# A nanobody interface on nucleoside 2-deoxyribosyltransferase

A tyrosine, the only aromatic residue in the site, marks the surface of nucleoside 2-deoxyribosyltransferase that this nanobody is modelled to bind. It lies on a strand beside a partly hydrophobic helix, which leads into the target's C-terminal tail.

Target sequence: MRIYLCGPINGCTDEECKDWRLHIKQQMGADLCIDPMRRDYRGREDQCVEEIVELDKIDVLQSTLVLVNYDRPSVGTSMEVLFAWMHHKPIVVVCKPGTVISPWLRYHSNYIVNSFEDAIAIIGVYARGEV

Starting nanobody sequence: EVQLVESGGGLVQAGGSLRLFCAASGFTFLPDIMAWLRQAPGKRREWVAMIELGGGTGYADSVKDRFTISRDNAKNTVSLQMNSLKPEDTAIYFCAAMVFDRIEPNIVTVHWGQGTQVTVSS

Structure prediction before any mutation:
């Protein structure tokens, strides 16, 4: 099982883009996660456009499940969700309670939960419940 | 006012057995999935076992062939029979109930119990 950690990066603080990814790696195991933040392009995005997009696409393709932090709209996150969906990746979305979830996100998501703790439970069931 | 109440935890010698129970109440319909997870102090929360409403089961590799999950839909209970217990099975065991929304079934509500302690001594 390889979990792609999908969520906003550009313009984010470390708290917004790194802390939740570190938390998930701690809870699920870093060896089970594909973290795009291992390549931190913040501050040099304009010089690395092709590299960012193509390597993130490869990460999604190499994953068996995509975990999405969707506390706020993000162009990159939304495009990665569509890309993952088109390539038949299971998609688990985490939104804060009360977040307005567009029909586009609801349509392209397999599971929507309100916390990373709940996401961990669903991921465990999905990965093993195929027995 | 959904409630999950775990019971059956305790202290047991290595190689022993315990049976955990989780009583679910307050649900309009039976939960779609019941699961057991566990967490040792300072460790990550691990998935242990799951059972679907239709009886399909799944187990973590570390407990396969030693643990058996079952559910009684008439009583809305789930149990975990734990055999050949090892010190590394020491943890707080949590029952979880997963309910898929009846209108938008990709929305999932997870209900958690408060946990029951299992301690396996050498």
């Amino acid at each position: 099982m390889r979990i792609y950690l999908c969520g906003p990066i550009n313009g984010c603080t470390d708290e917004e883009c790194k802390d939740w990814r570190l938390h998930i790696k701690q809870q699920m195991g870093a060896d089970l996660c594909i973290d795009p933040m291992r390549r931190d392009y913040r501050g040099r995005e304009d010089q690395c456009v092709e590299e960012i997009v193509e390597l993130d696409k490869i990460d999604v393709l190499q994953s068996t499940l995509v975990l999405v932090n969707y506390d706020r709209p993000s162009v990159g996150t939304s495009m990665e969700v569509l890309f993952a969906w088109m390539h038949h990746k299971p998609i688990v979305v985490v939104c804060k309670p009360g977040t307005v979830i567009s029909p586009w996100l609801r349509y392209h998501s397999n599971y929507i939960v309100n916390s990373f703790e709940d996401a961990i439970a669903i991921i465990g069931v999905y990965a093993r419940g195929e027995v | 006012e959904v409630q999950l109440v775990e019971s059956g935890g305790g202290l047991v010698q290595a190689g022993g057995s315990l049976r955990l129970f989780c009583a679910a109440s307050g649900f309009t319909f039976l939960p779609d999935i019941m699961a057991w997870l566990r967490q040792a102090p300072g460790k990550r929360r691990e998935w242990v076992a799951m059972i679907e409403l239709g009886g399909g089961t799944g187990y973590a590799d570390s407990v396969k062939d030693r643990f058996t999950i079952s559910r009684d839909n008439a009583k809305n209970t789930v149990s975990l029979q734990m055999n050949s217990l090892k010190p590394e099975d020491t943890a707080i065991y949590f029952c979880a109930a997963m309910v898929f929304d009846r209108i938008e079934p990709n929305i999932v509500t997870v209900h958690w119990g408060q946990g029951t302690q299992v301690t396996v001594s050498s």

All structures and binding outcomes here are computed predictions, not measurements. Residues are numbered sequentially along each chain, not by an antibody scheme.

In the starting design, the binder's CDR3 runs along the target strand, where binder Asn106 and Val108 form backbone hydrogen bonds with target Ile112. Binder Met98, Val110 and framework residues including Trp47 cover the helix. Each mutant is made from, and compared with, the current lead.

## The helix face and the C-terminal tail

M98F replaces a CDR3 methionine that rests on Ala121, Ile122 and Val125 of the target helix. It is predicted to be harmless, with no real gain, so the starting design remains the lead. Phenylalanine covers the same residues, while binder Val108 and Val110 lose contact with target Ile122. This nonpolar patch seems to accept either side chain.

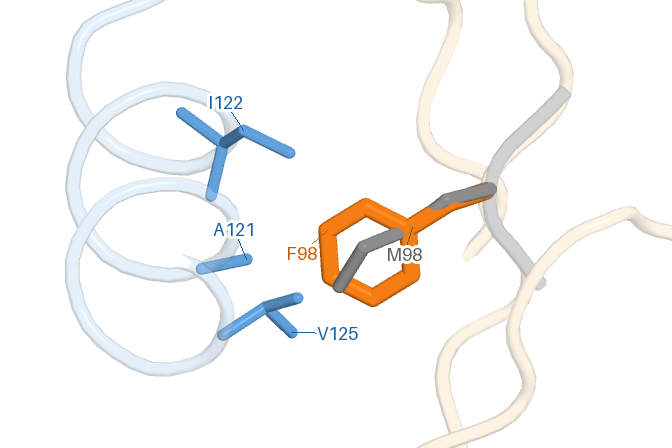
M98F beside target Ala121, Ile122 and Val125, with the old side chain in gray, the new one in orange and target residues in blue. Only one of the repeated predictions is pictured each time, with dashes for its possible hydrogen bonds; the text follows the consensus of the predictions, so the two can differ.

E52K/Y59E alters CDR2, where Glu52 has no stable target contact and Tyr59 grazes target Arg128. The pair is predicted to be helpful and becomes the current lead. Lys52 forms a salt bridge with target Glu130 and a hydrogen bond to its backbone, while Glu59 finds no lasting partner. A positive charge in place of a negative one plausibly suits the acidic tail, although neither replacement is tested alone.

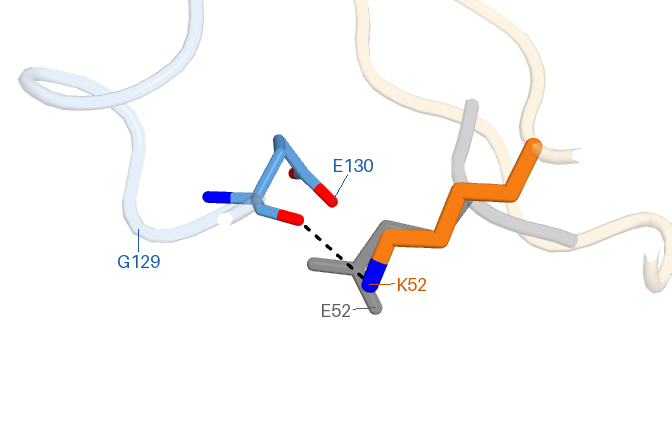
E52K with target Gly129 and Glu130.

## CDR3 across the strand and helix

N106L/V110H changes two CDR3 residues. Binder Asn106 hydrogen-bonds to the backbone of target Arg106 and Ser109 besides pairing with Ile112, and binder Val110 lies against target Asp118. The mutant is predicted to be very harmful and is dropped. No reliable bound arrangement emerges, so its contacts are unknown. Leucine cannot make side-chain hydrogen bonds and histidine is bulkier than valine; either could be responsible.

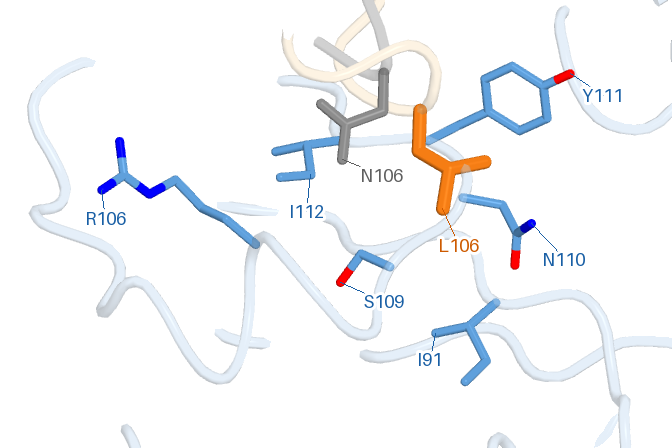
N106L, overlaid on the lead's pose, with target Ile91, Arg106, Ser109, Asn110, Tyr111 and Ile112.

G58Y/E59S/M98I/V110S spans two binder loops. In CDR2, Gly58 brushes target Glu130 and Glu59 has no stable contact; in CDR3, Met98 meets target Ala121 and Val125, and Val110 meets Asp118. This set is predicted to be strongly harmful, and the lead stands. The complex cannot be modelled with confidence. Poorer packing on the helix is one possible cause, but the four replacements cannot be separated.

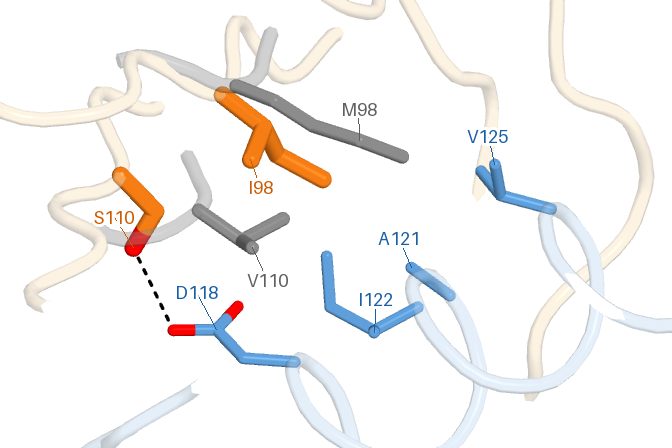
M98I and V110S with target Asp118, Ala121, Ile122 and Val125.

M50H/F100I/N106M/V110N replaces CDR2 Met50, which lies against target Glu130, and CDR3 Phe100, which lightly touches target Tyr111, Ile122 and Val131. It also replaces binder Asn106 at the strand and Val110 beside target Asp118. The prediction is very harmful, and the mutant is discarded with no dependable binding geometry. Loss of the Asn106 amide may contribute, as may polar groups at two formerly hydrophobic positions.

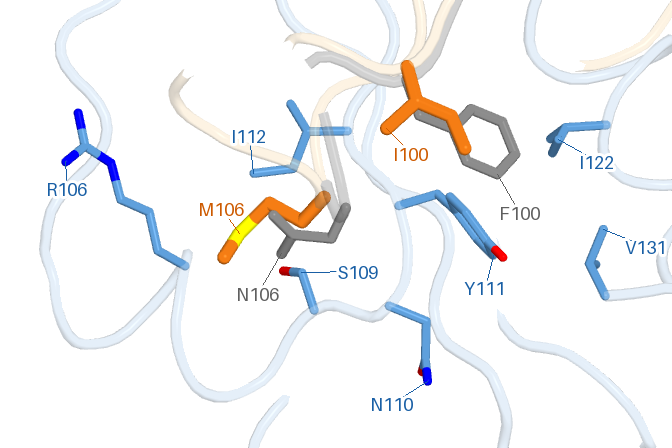
N106M and F100I with target Arg106, Ser109, Asn110, Tyr111, Ile112, Ile122 and Val131.

V110Y changes only the binder valine that sits against target Asp118. This replacement alone is predicted to be very harmful and is not kept. The nanobody has no well-defined placement on the target. A likely explanation is that the space against the helix fits a compact side chain but not an aromatic ring.

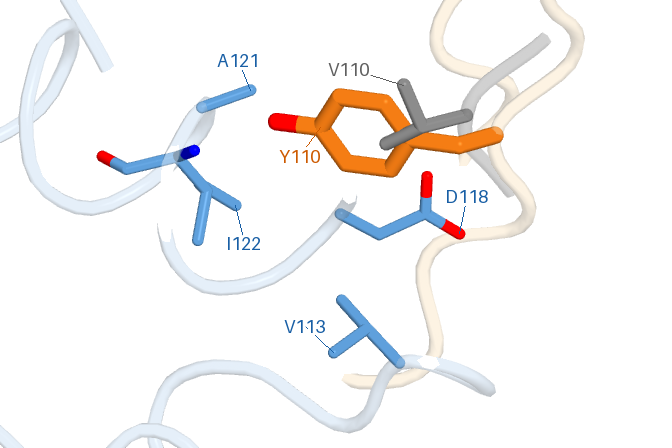
V110Y with target Val113, Asp118, Ala121 and Ile122.

M98F/N106G replaces binder Met98, on target Ala121 and Val125, and removes the Asn106 side chain that reaches the backbone of target Arg106 and Ser109. The combination is predicted to be strongly harmful, leaving the lead unchanged. Phe98 covers the helix patch, including Ile122, but Gly106 keeps only the backbone pairing with target Ile112. Because M98F is harmless in the starting design, glycine is the likelier cause, through lost hydrogen bonds or a more flexible loop.

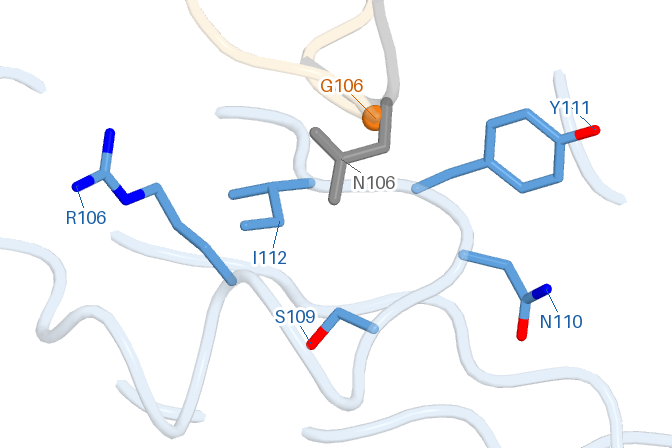
N106G with target Arg106, Ser109, Asn110, Tyr111 and Ile112.

## The end of the helix and the strand edge

G58W places a large side chain in CDR2, where glycine only skims target Glu130. It is predicted to be helpful, and this mutant becomes the current lead. Trp58 lies against target Arg128, and gains elsewhere include a salt bridge from binder Arg45 to target Glu117. The benefit belongs to this single replacement, probably because the broad indole ring offers arginine a good packing surface and perhaps a cation–π interaction.

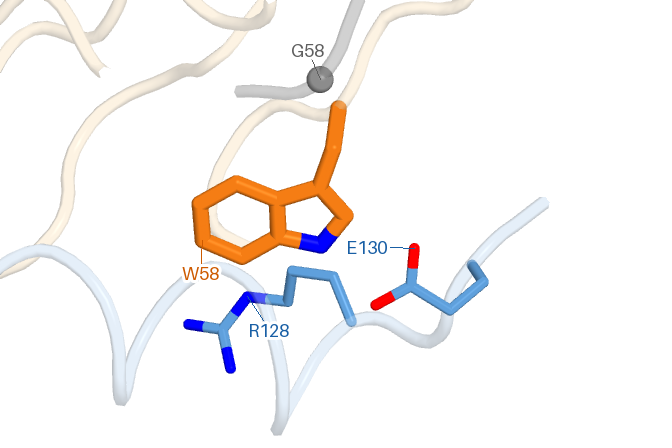
G58W with target Arg128 and Glu130.

N106V/I107V alters neighbouring binder residues: Asn106, bonded to the target backbone, and Ile107, which rests on target Ile112. The mutant is predicted to be very harmful and is set aside. Val106 pairs with the backbone of target Asn110 and Ile112 and touches Tyr111, but loses the bonds to Arg106 and Ser109. Val107 scarcely reaches target Ile112. Extra backbone pairing apparently does not make up for the lost side-chain contacts.

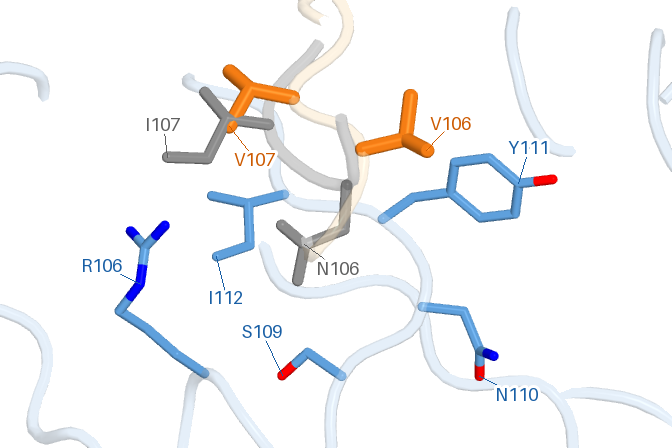
N106V and I107V with target Arg106, Ser109, Asn110, Tyr111 and Ile112.

M34F/W58N/M98F/I107T involves all three CDRs. Binder Met34 has no stable target contact, Trp58 meets target Arg128, Met98 covers the helix patch, and Ile107 meets target Ile112. Together the replacements are predicted to be harmful, and the lead is retained. Phe34 makes no lasting contact, Phe98 holds the patch, and Thr107 hydrogen-bonds to target Arg106. Asn58 leaves target Arg128 and only grazes Glu130, which may account for part of the loss.

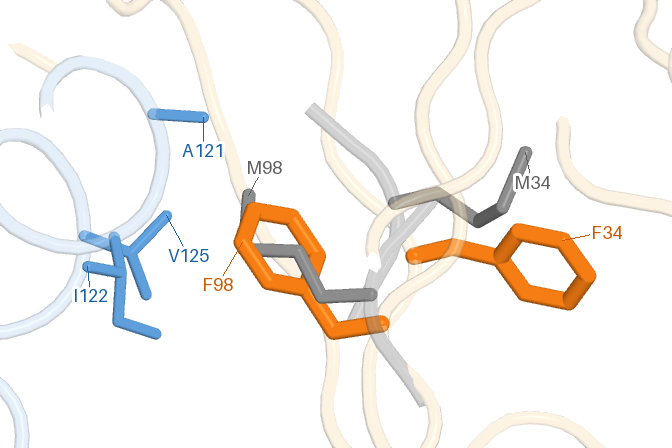
M98F and M34F with target Ala121, Ile122 and Val125.

K52E/W58G/M98I/N106Q reverts binder Lys52, now bonded to the backbone of target Glu130 and Val131, and Trp58, on target Arg128. It also changes binder Met98 on the helix and Asn106 at the strand. This mutant is predicted to be harmful and is not adopted. Glu52 loses the tail, Gly58 hardly touches Arg128, and Ile98 reaches only Ala121. Gln106 preserves the hydrogen bonds of asparagine, which may explain why the setback is smaller than for other mutants at this position.

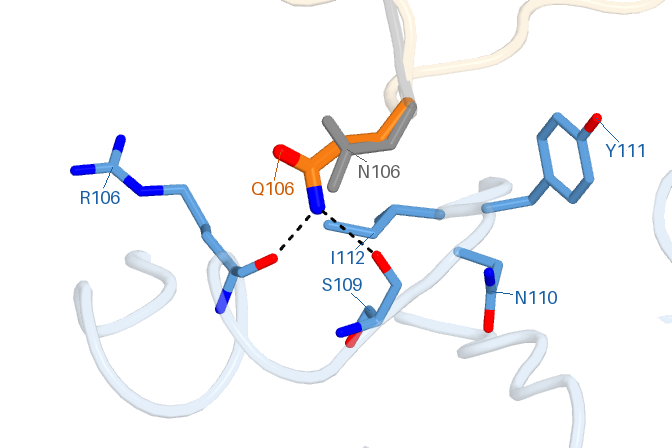
N106Q with target Arg106, Ser109, Asn110, Tyr111 and Ile112.

## CDR3 around target Arg106 and the adjoining surface

W58N/M98F/E104L/I107S replaces binder Trp58 on target Arg128, Met98 on the helix, Glu104 in a salt bridge with target Arg106, and Ile107 on target Ileu112's side chain. The outcome is predicted to be harmful, so the lead holds. Asn58 still contacts Arg128, Phe98 keeps the helix patch, Leu104 lies against Arg106 without the salt bridge, and Ser107 hydrogen-bonds to that arginine. Every mutant that removes Trp58 fares worse, suggesting that a small residue cannot stand in for the ring, though other replacements always accompany its removal.

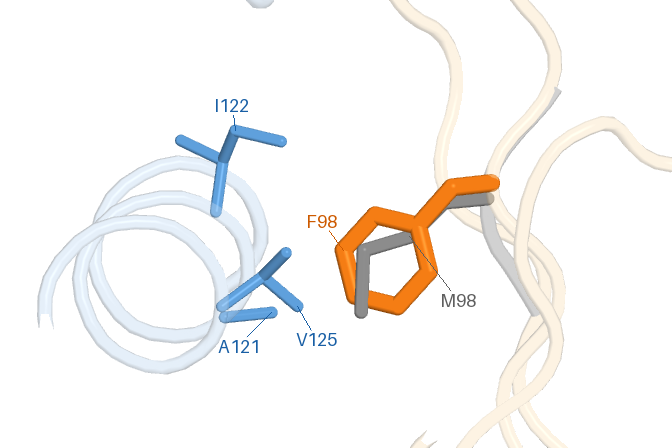
M98F with target Ala121, Ile122 and Val125.

M98F/P105K changes binder Met98, on target Ala121, Ile122 and Val125, and Pro105, a CDR3 residue without a stable target contact. The pair is predicted to be helpful and gives the new lead. Phe98 touches the same residues and Lys105 has no lasting partner, so their contacts do not explain the gain. Elsewhere, binder Asn106 gains packing on target Ile112, perhaps because the loop settles differently without proline.

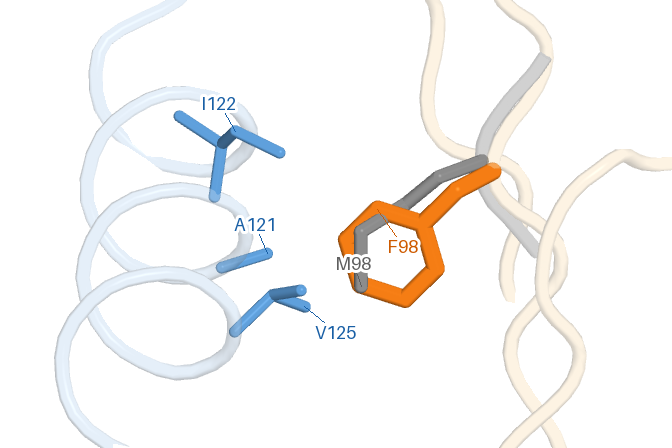
M98F against target Ala121, Ile122 and Val125.

G56S/D101S/E104L/I107T replaces binder Gly56 in CDR2 and Asp101 in CDR3, neither in stable contact with the target. It also replaces Glu104, salt-bridged to target Arg106, and Ile107, on target Ile112. This set is predicted to be helpful, and all four replacements enter the lead. Neither serine engages the target and Leu104 only brushes Arg106, but Thr107 and the backbone of binder Lys105 now hydrogen-bond to that arginine. These bonds may offset the lost salt bridge. However, E104L and I107T each also occur in a harmful mutant, and no single replacement can be credited.

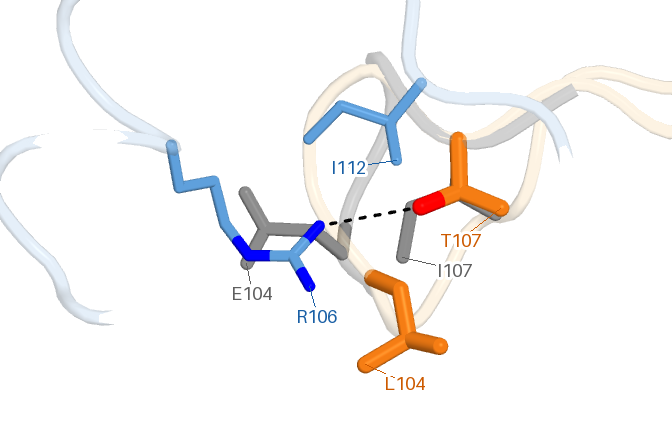
I107T and E104L with target Arg106 and Ile112.

V108T/V110T exchanges a methyl group for a hydroxyl at two CDR3 positions. Binder Val108 rests on target Tyr111 and pairs with the Ile112 backbone, while Val110 meets target Asp118 and Ala121. The change is predicted to be very harmful and is rejected. No trustworthy complex is obtained. Since threonine is close to valine in shape, the likely problem is polarity at one or both positions.

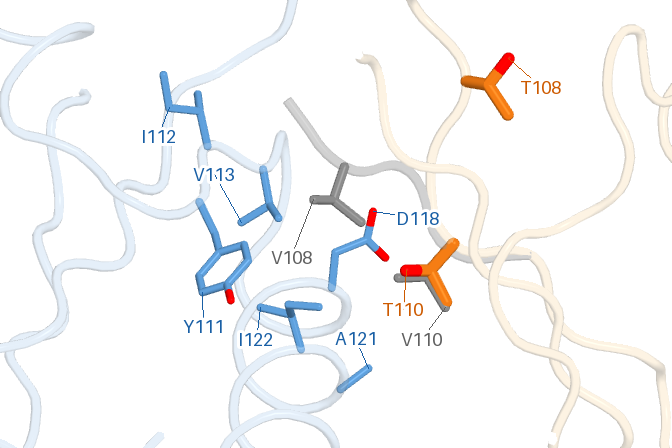
V108T and V110T, overlaid on the lead's pose, with target Tyr111, Ile112, Val113, Asp118, Ala121 and Ile122.

K105D/T107A alters two binder residues that hydrogen-bond to target Arg106, Lys105 through its backbone. The mutant is predicted to be strongly harmful, and the lead stays. Asp105 has no stable contact and Ala107 only grazes target Ile112, so both bonds disappear, which plausibly explains the loss. An acidic residue near an arginine does not necessarily form a salt bridge.

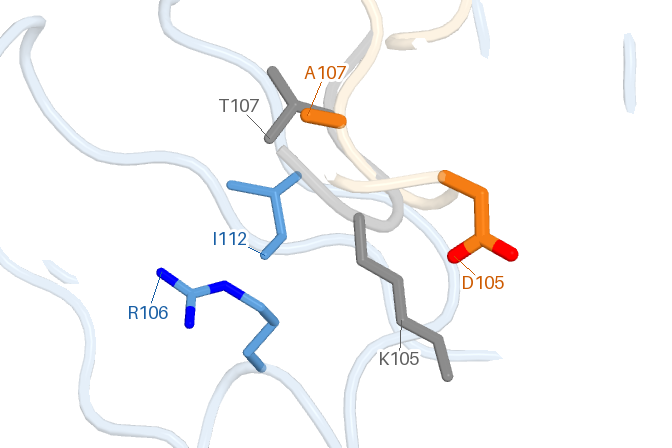
T107A and K105D with target Arg106 and Ile112.

## The whole interface

The best design carries E52K/G56S/G58W/Y59E/M98F/D101S/E104L/P105K/I107T. It is predicted to bind far better than the starting nanobody, and its interface is modelled with confidence.

Final nanobody sequence: EVQLVESGGGLVQAGGSLRLFCAASGFTFLPDIMAWLRQAPGKRREWVAMIKLGGSTWEADSVKDRFTISRDNAKNTVSLQMNSLKPEDTAIYFCAAFVFSRILKNTVTVHWGQGTQVTVSS

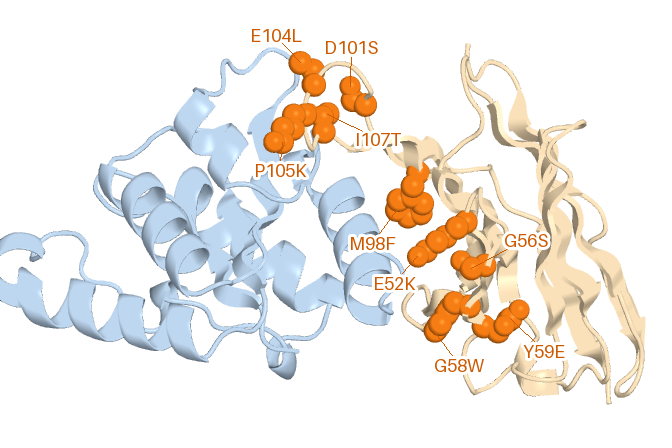
The final complex, with the target in pale blue, the binder in pale orange and side chains that differ from the start as orange spheres.

Along the target strand, the predictions favor a CDR3 that pairs with the Ile112 backbone. Binder position 106 is best served by asparagine, whose amide can reach the backbone of target Ser109, while hydrophobic Val108 and Phe100 cover target Tyr111. Nearby, the favored design engages target Arg106 through Thr107 and the backbone of Lys105.

On the target helix, the predictions favor a compact, nonpolar valine at binder position 110 and phenylalanine or methionine at 98, alongside the unchanged framework Trp47. Toward the tail, they favor tryptophan at binder position 58 against target Arg128 and, less directly established, lysine at 52 opposite target Glu130.

The clearest replacement to avoid is tyrosine at binder position 110, and every other mutant that changes this valine also loses its modelled complex. The predictions likewise disfavor designs that make positions 108 and 110 polar together, remove the amide at 106, shrink Trp58, or give up the hydrogen bonds to target Arg106.